Target, the toxin ParE1/3/4 from Hyphomicrobiales: MRHIRWSTAAEADFDEIITFIAAANHVAAEKIEQLIEDRVDRLRDFPNLGRIGKPENTRELLIIGTPYFAVYILDSDPLVLRILHGAQRWPPTDPE

Starting nanobody (VHH): EVQLVESGGGLVQAGGSLRLSCVASGITISNDVLAWYRQPPGNERDWVATIIGGFTMYADSVKGRFTVSRDNAKNTLYLQMNSLEPEDTATYYCWDLDDEIWGQGTLVTVSS

Predicted structure:
């Protein structure tokens, strides 16, 4: 059975997103929190669910119904690296 | 029976406006995560907008031009589309995440 691992950066990304939404609407924040958790949890059974990412060895899992996506790698278990907004630049290549 | 039915599509000139409706039956949508997607001819479905309670999110390509809203009394989701461009041509679908259902779609054609 696979375990889903979260980097410190991914946990911070997740907290920031939920805090931002909660400032506007607490019910929406709870729904989006559950949506992200449920979508990421699908990687336990379907580790290749995300599309192949731009950085080598990464995958990107769209969070359906939101502008967010999870960046993850497949080690022995899926490891979520970031939760990013679709308008954010990824991968980090050149400073802008 | 649980259904979502989209309507309001049609042919419109660039710069014009349309309002799409998605009427739900067999479910109450007041607390659901509701979204609009669109499928341009020959392409995959793209996310357009989401509404949760009073909170809304939009794809960058439609921000400032489209407004999603809900009328709980009519159990209806709306998409107001302004300043339409030919690139907005697509079949528009409503989606209810909580019940995991799609509508049948309504075609919007924007001519230049």
């Amino acid at each position: 059975m696979r375990h889903i691992r979260w980097s410190t950066a991914a946990e911070a990304d997740f907290d920031e997103i939920i805090t931002f939404i909660a400032a506007a609407n607490h019910v929406a924040a709870e729904k989006i929190e559950q949506l992200i958790e449920d979508r990421v949890d699908r990687l336990r059974d379907f580790p290749n669910l995300g599309r192949i990412g731009k950085p080598e060895n990464t995958r990107e899992l769209l969070i359906i119904g939101t502008p967010y996506f999870a960046v993850y790698i497949l080690d022995s278990d899926p490891l979520v690296l970031r939760i990013l907004h679709g308008a954010q630049r990824w991968p980090p290549t050149d400073p802008e | 029976e649980v259904q979502l039915v989209e309507s309001g599509g049609g042919l419109v000139q660039a710069g014009g406006s349309l309002r799409l409706s998605c009427v739900a039956s067999g479910i109450t949508i007041s607390n659901d995560v509701l979204a609009w997607y669109r499928q341009p001819p020959g392409n995959e479905r793209d996310w357009v907008a989401t509404i949760i309670g009073g909170f809304t999110m939009y794809a960058d390509s439609v921000k400032g031009r489209f407004t999603v809203s809900r009328d709980n009394a009519k159990n209806t989701l709306y998409l107001q589309m302004n300043s339409l461009e030919p690139e907005d041509t697509a079949t528009y679908y409503c989606w209810d995440l909580d019940d995991e259902i799609w509508g049948q779609g309504t075609l919007v054609t924007v001519s230049s």

Residues are numbered sequentially along each chain, not by an antibody scheme, and belong to the binder unless marked as the target's. All structures and outcomes were computed, and nothing was measured in the laboratory.

The site comprised a helical surface of the target and a neighbouring loop. In the starting model, CDR2 residues I52 and F55 lay along the helical surface, while N31 and V33 of CDR1 and L97 and D98 of CDR3 met target K31 or L35. Framework residues Y37 and W47, with T50 and M57 of CDR2, held the loop at target G65, T66 and P67. Each trial was built on and compared with the best design so far, the incumbent.

## Trial 1

I52Y+F55T+M57V altered CDR2, where I52 had packed against target A28, K31 and I32, F55 against target I21, A24, N25 and A28, and M57 against target T66 and P67. Computed binding fell sharply, and no reliable pose emerged. A bulkier residue at 52 and shorter ones at 55 and 57 may have spoiled the hydrophobic fit.

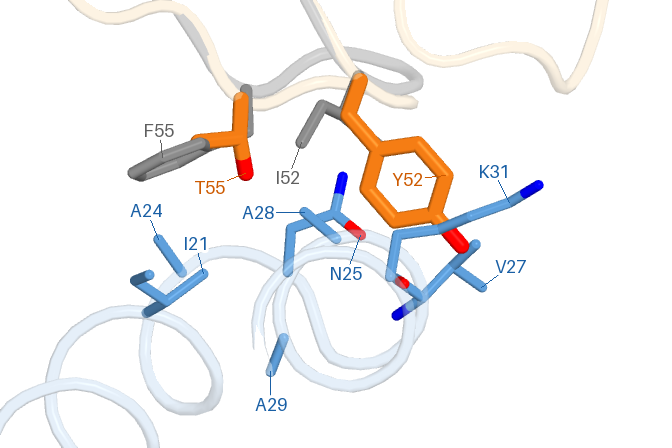
I52Y and F55T laid onto the earlier pose near target I21, A28 and K31, with old side chains gray, new ones orange and target residues blue. Throughout, dashed lines are the polar contacts of just the one model drawn; some don't hold up in repeat predictions, and the text doesn't count them.

## Trial 2

V33E+F55V replaced the valine resting on target K31 and the ring beside target I21 and A28. The variant underperformed badly in silico and could not be placed with confidence. Glutamate might pair with lysine, but any such benefit was apparently outweighed by lost nonpolar packing.

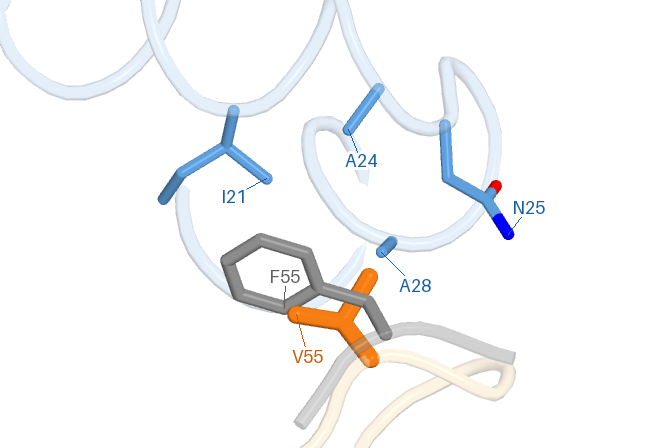
F55V with target I21, A24, N25 and A28.

## Trial 3

I52V+F55L trimmed the CDR2 side chains that flanked target A28. The pair was predicted to impair binding severely, again leaving the pose uncertain. Both replacements were hydrophobic, suggesting that size or shape mattered at one or both positions.

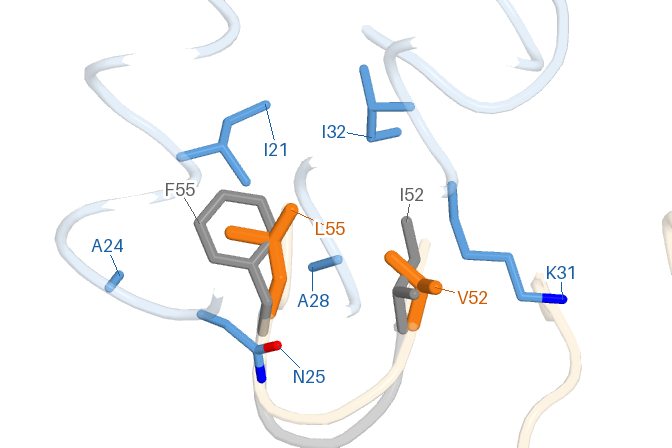
F55L and I52V laid onto the earlier pose near target I21, A28 and I32.

## Trial 4

V33I+T50V+F55Y changed the contact with target K31, a threonine hydrogen-bonded to the backbone of target G65, and the ring on the helix. A large loss of affinity was expected, and the model gave no dependable complex. Valine lacks threonine's hydroxyl, whereas tyrosine adds one to a largely nonpolar contact; either could have been costly.

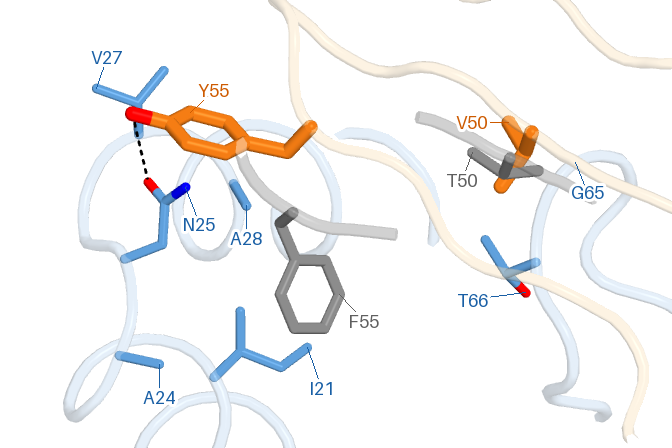
F55Y and T50V with target I21, A24, A28 and G65.

## Trial 5

N31D+G53D introduced acids into CDR1 and CDR2. N31 had made a backbone hydrogen bond with target K31, and G53 had no stable contact. The variant outperformed the starting design by a wide margin in silico and became the incumbent.

D31 kept the backbone bond, while D53 hydrogen-bonded to target N25 and packed against target V27. Elsewhere, E100 formed a salt bridge with target R39, and W102 reached target I64. The added grip at 53 plausibly helped, as might negative charge near target K31, but neither mutation was tested alone.

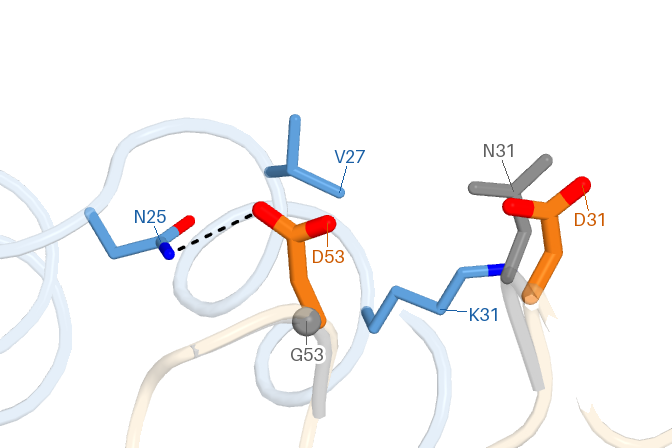
G53D and N31D with target N25, V27 and K31.

## Trial 6

L97S+D98Q changed CDR3, where L97 had packed on target L35 and D98 no longer had a consistent partner. Computed binding went up, and both mutations were carried forward.

Neither new residue held a steady contact. However, W95 now packed on target L35 and A35 on target G65, while E100 lost its bridge to target R39. Removing the leucine may have let the neighbouring surface settle closer.

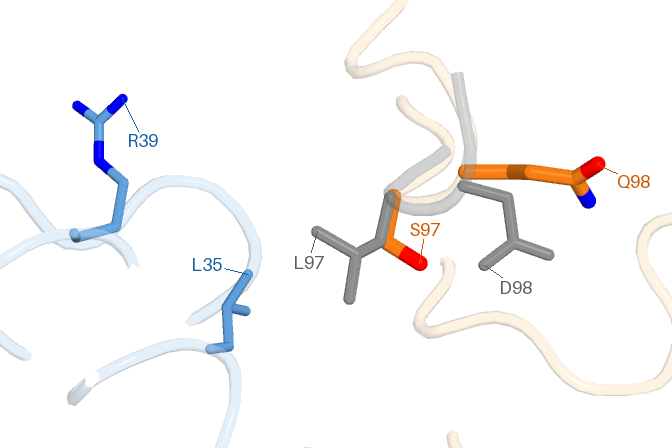
L97S and D98Q with target L35 and R39.

## Trial 7

D31E+D53Y+F55L replaced the aspartates bonded to target K31 and N25, together with the ring on the helix. The combination was expected to reduce affinity and was dropped.

E31 only grazed target K31. Y53 packed on target V27 and K31 but lost the bond to target N25, and L55 retained only target A28. A new contact between V33 and target I32 apparently could not offset these losses.

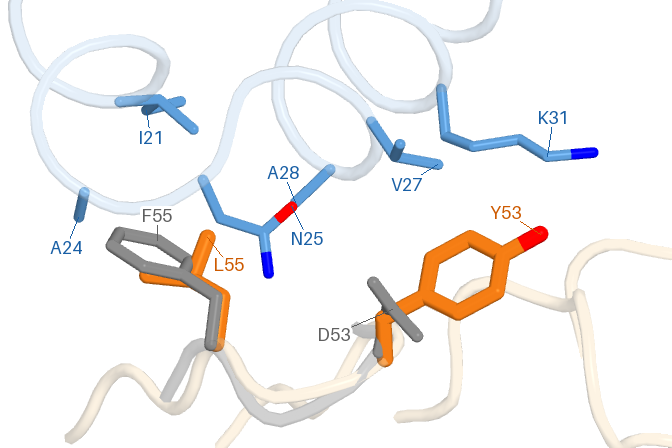
F55L and D53Y with target I21, N25, V27, A28 and K31.

## Trial 8

A35T+T50S+E100Y altered A35 and T50, both against target G65, and E100, by then salt-bridged to target R42. Predicted binding was essentially unchanged, so the incumbent stayed.

T35 and S50 both hydrogen-bonded to the backbone of target G65, consistent with small hydroxyl side chains suiting this loop. Y100 exchanged the salt bridge for packing on target L35 and I64. V33 gained target I32, while W102 lost target I64, so gains and losses may have cancelled.

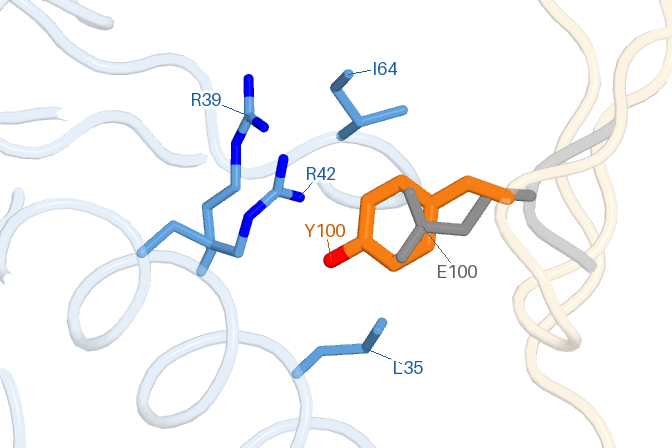
E100Y with target L35, R39, R42 and I64.

## Trial 9

A35L+F55N enlarged the alanine against target G65 and put an amide in place of the ring covering target I21 and A28. Computed binding dropped steeply, with no trustworthy pose. Leucine may have crowded the loop, and asparagine would offer the helix little nonpolar surface.

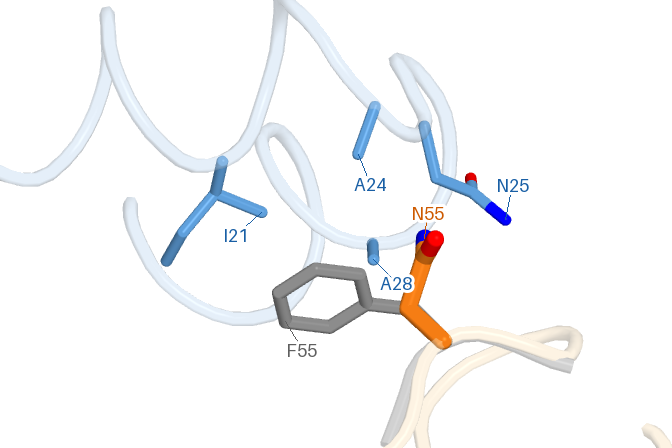
F55N laid onto the earlier pose near target I21, A24, N25 and A28.

## Trial 10

I52F+W95V replaced the isoleucine on target A28, K31 and I32 and the CDR3 tryptophan spanning target L35, I64 and G65. This variant underperformed the incumbent in silico.

F52 reached target V27 but lost target I32, and V95 kept only target I64. F55 picked up target I32 and S97 engaged target L35 and the backbone of target I64, while D53 left target V27. The rearranged surface probably made up only partly for the missing tryptophan or a poorer fit at 52.

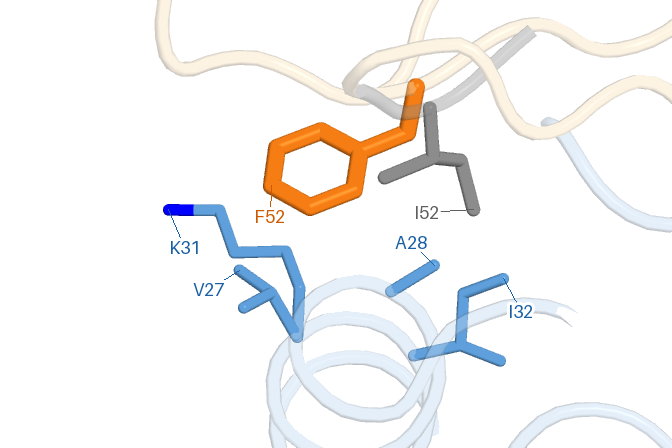
I52F with target V27, A28, K31 and I32.

## Trial 11

A35G+I52L+D53S changed residues that touched target G65, the target patch around I32, and target N25 and V27, respectively. The mutations were predicted to impair binding greatly.

G35 lost its contact, but L52 and S53 kept the partners of their predecessors. The contacts did not explain so large a decline; altered side-chain shape, lost charge or glycine's flexibility may have contributed.

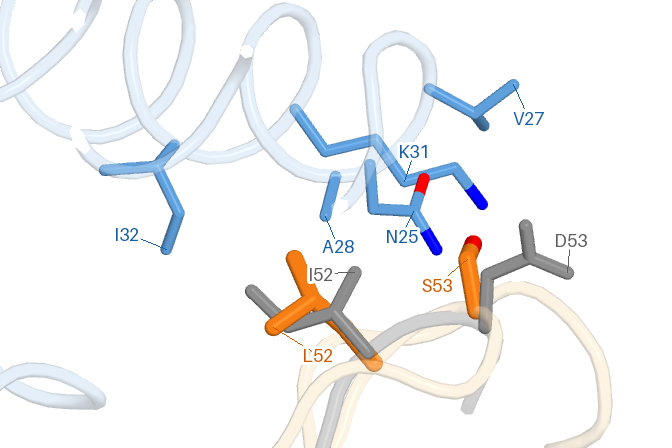
I52L and D53S with target N25, V27, A28, K31 and I32.

## Trial 12

D53G+F55S removed the aspartate on target N25 and V27 and the neighbouring ring on target I21, A24, N25 and A28. Expected affinity was much lower.

G53 had no lasting contact, and S55 made only a hydrogen bond to target N25. That bond seemed a poor substitute for broad packing along the helix.

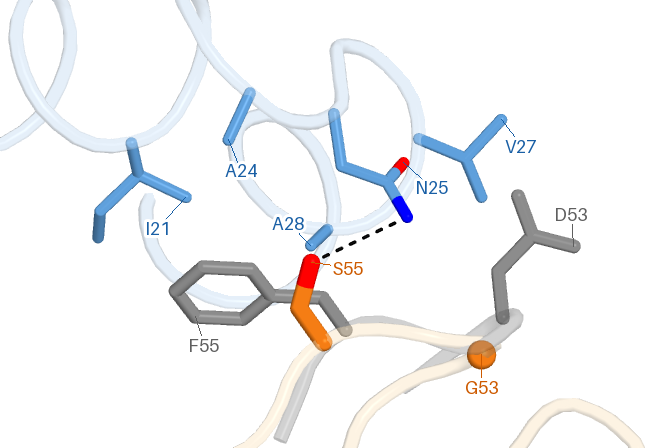
F55S and D53G with target I21, A24, N25, V27 and A28.

## Trial 13

F55W+E100K enlarged the ring on the helix and reversed the charge paired with target R42. The variant performed about as well as the incumbent in silico and was not adopted.

W55 packed on target I21, N25 and A28, suggesting that another large aromatic could fill this role. K100 merely brushed target D38, so the salt bridge at 100 appeared dispensable, although the mutations could have offset each other.

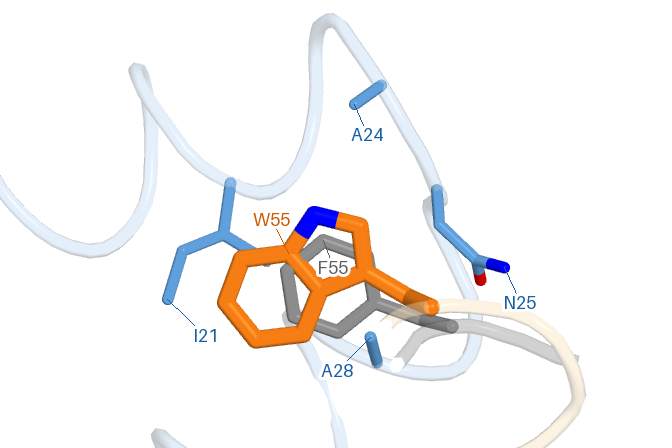
F55W with target I21, A24, N25 and A28.

## Trial 14

D53G+E100L removed the acids that had engaged target N25 and V27 and target R42, respectively. Computed binding went down.

G53 made no stable contact, and L100 scarcely reached target R42. Since variants with tyrosine or lysine at 100 had held level, losing D53 was the likelier cause. The milder decline than in trial 12 also pointed to the value of retaining F55.

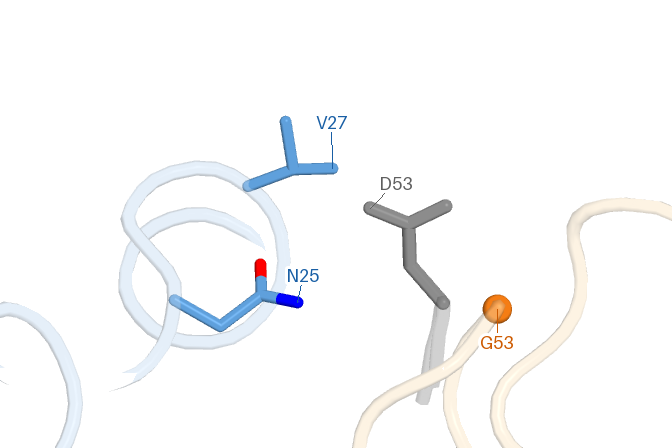
D53G with target N25 and V27.

## Trial 15

V33I+I52V+D99A changed V33, then resting on target L35; I52, on target A28, K31 and I32; and D99, which had no regular partner. The set was expected to enhance affinity and became the incumbent.

I33 spanned target K31, I32 and L35, while V52 kept the contacts of isoleucine. A99 stayed free of the target, and W95 lost target L35. Growing one side chain while trimming the other may have improved the fit against the helix. The presence of I52V and V33I here suggested that their companion mutations had driven the losses in trials 3 and 4, although the background had since changed.

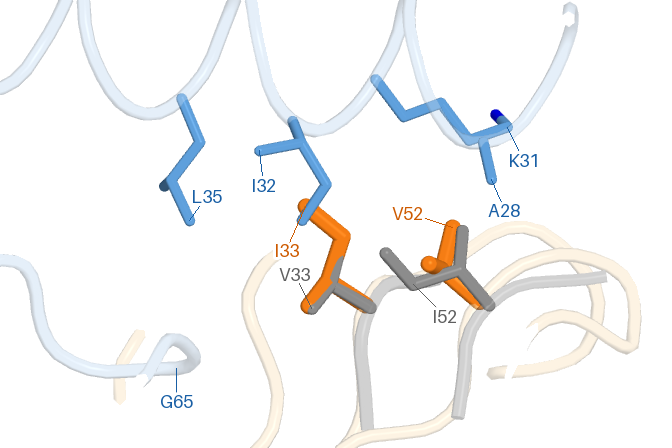
I52V and V33I with target A28, K31, I32 and L35.

## Trial 16

V52Q+F55R+M57I replaced the CDR2 residues on the helix around target A28 and the methionine on target P67. The design fell far below the incumbent in silico, and its pose was unresolved. Polar and charged groups probably suited the hydrophobic patch poorly, though the branched I57 could also have contributed.

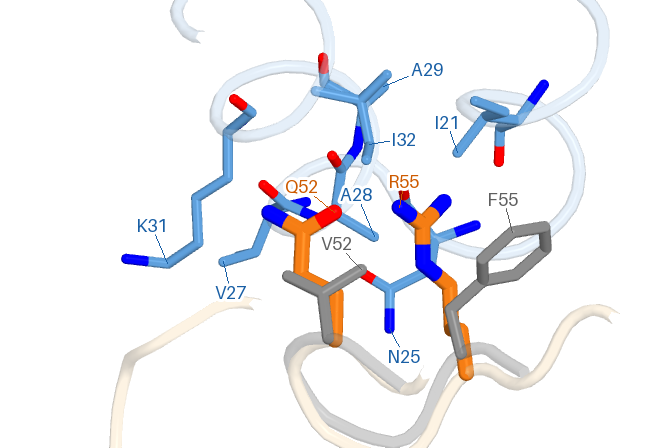
F55R and V52Q laid onto the earlier pose near target I21, A28, K31 and I32.

## Trial 17

D53G+F55R removed the hydrogen bonds from D53 to target N25, its packing on target V27, and the ring over target I21. Binding was predicted to suffer heavily.

G53 made only glancing contact with target N25. R55 lay along target F20, A24, N25 and A28 but missed target I21, and M57 lost target P67. Arginine could reach the helix, but apparently could not reproduce the fit of an aromatic ring.

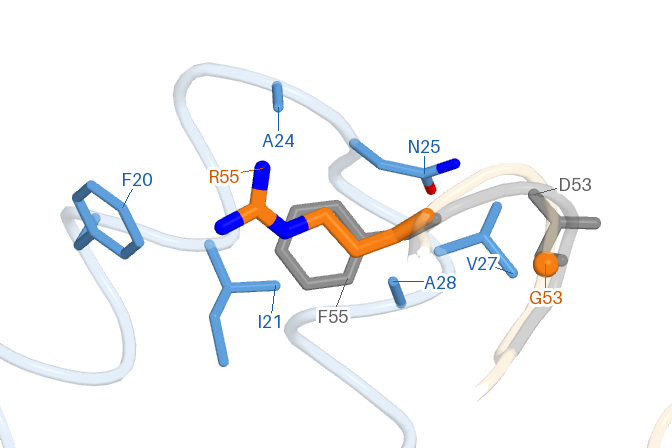
F55R and D53G with target F20, I21, N25, V27 and A28.

## The final design and the target's preferences

The best design came from trial 15 and carried N31D+V33I+I52V+G53D+L97S+D98Q+D99A. It far outperformed the starting nanobody in silico, and its interface was predicted with confidence.

Final sequence: EVQLVESGGGLVQAGGSLRLSCVASGITISDDILAWYRQPPGNERDWVATIVDGFTMYADSVKGRFTVSRDNAKNTLYLQMNSLEPEDTATYYCWDSQAEIWGQGTLVTVSS

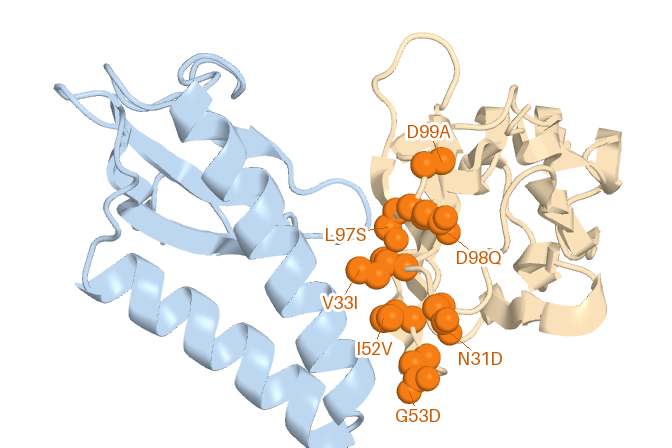
The whole final complex, with the target pale blue, the binder pale orange and side chains that differ from the start as orange spheres.

On the target's helical surface, the predictions favored a large aromatic at binder position 55 over target I21, A24, N25 and A28. Phenylalanine served, and tryptophan appeared tolerated. Beside it they favored compact, branched hydrophobics, I33 and V52, covering target A28, K31, I32 and L35 between them. D53 supplied hydrogen bonds to target N25, and D31 retained the backbone bond to target K31.

At the target loop from I64 to P67, they favored small residues at 35 and 50, with Y37 and a hydroxyl-bearing residue at 50 bonding to the backbone of target G65. W47, M57, W95 and W102 provided the surrounding packing. E44 paired with target R51, and E100 with target R39 and R42, though position 100 seemed permissive. Positions 97 to 99 needed no direct contact.

The predictions argued against small, aliphatic or charged residues at 55, glycine at 53, bulky or polar residues at 52, and shrinking W95. Because every trial combined mutations, these preferences remained inferences about individual positions.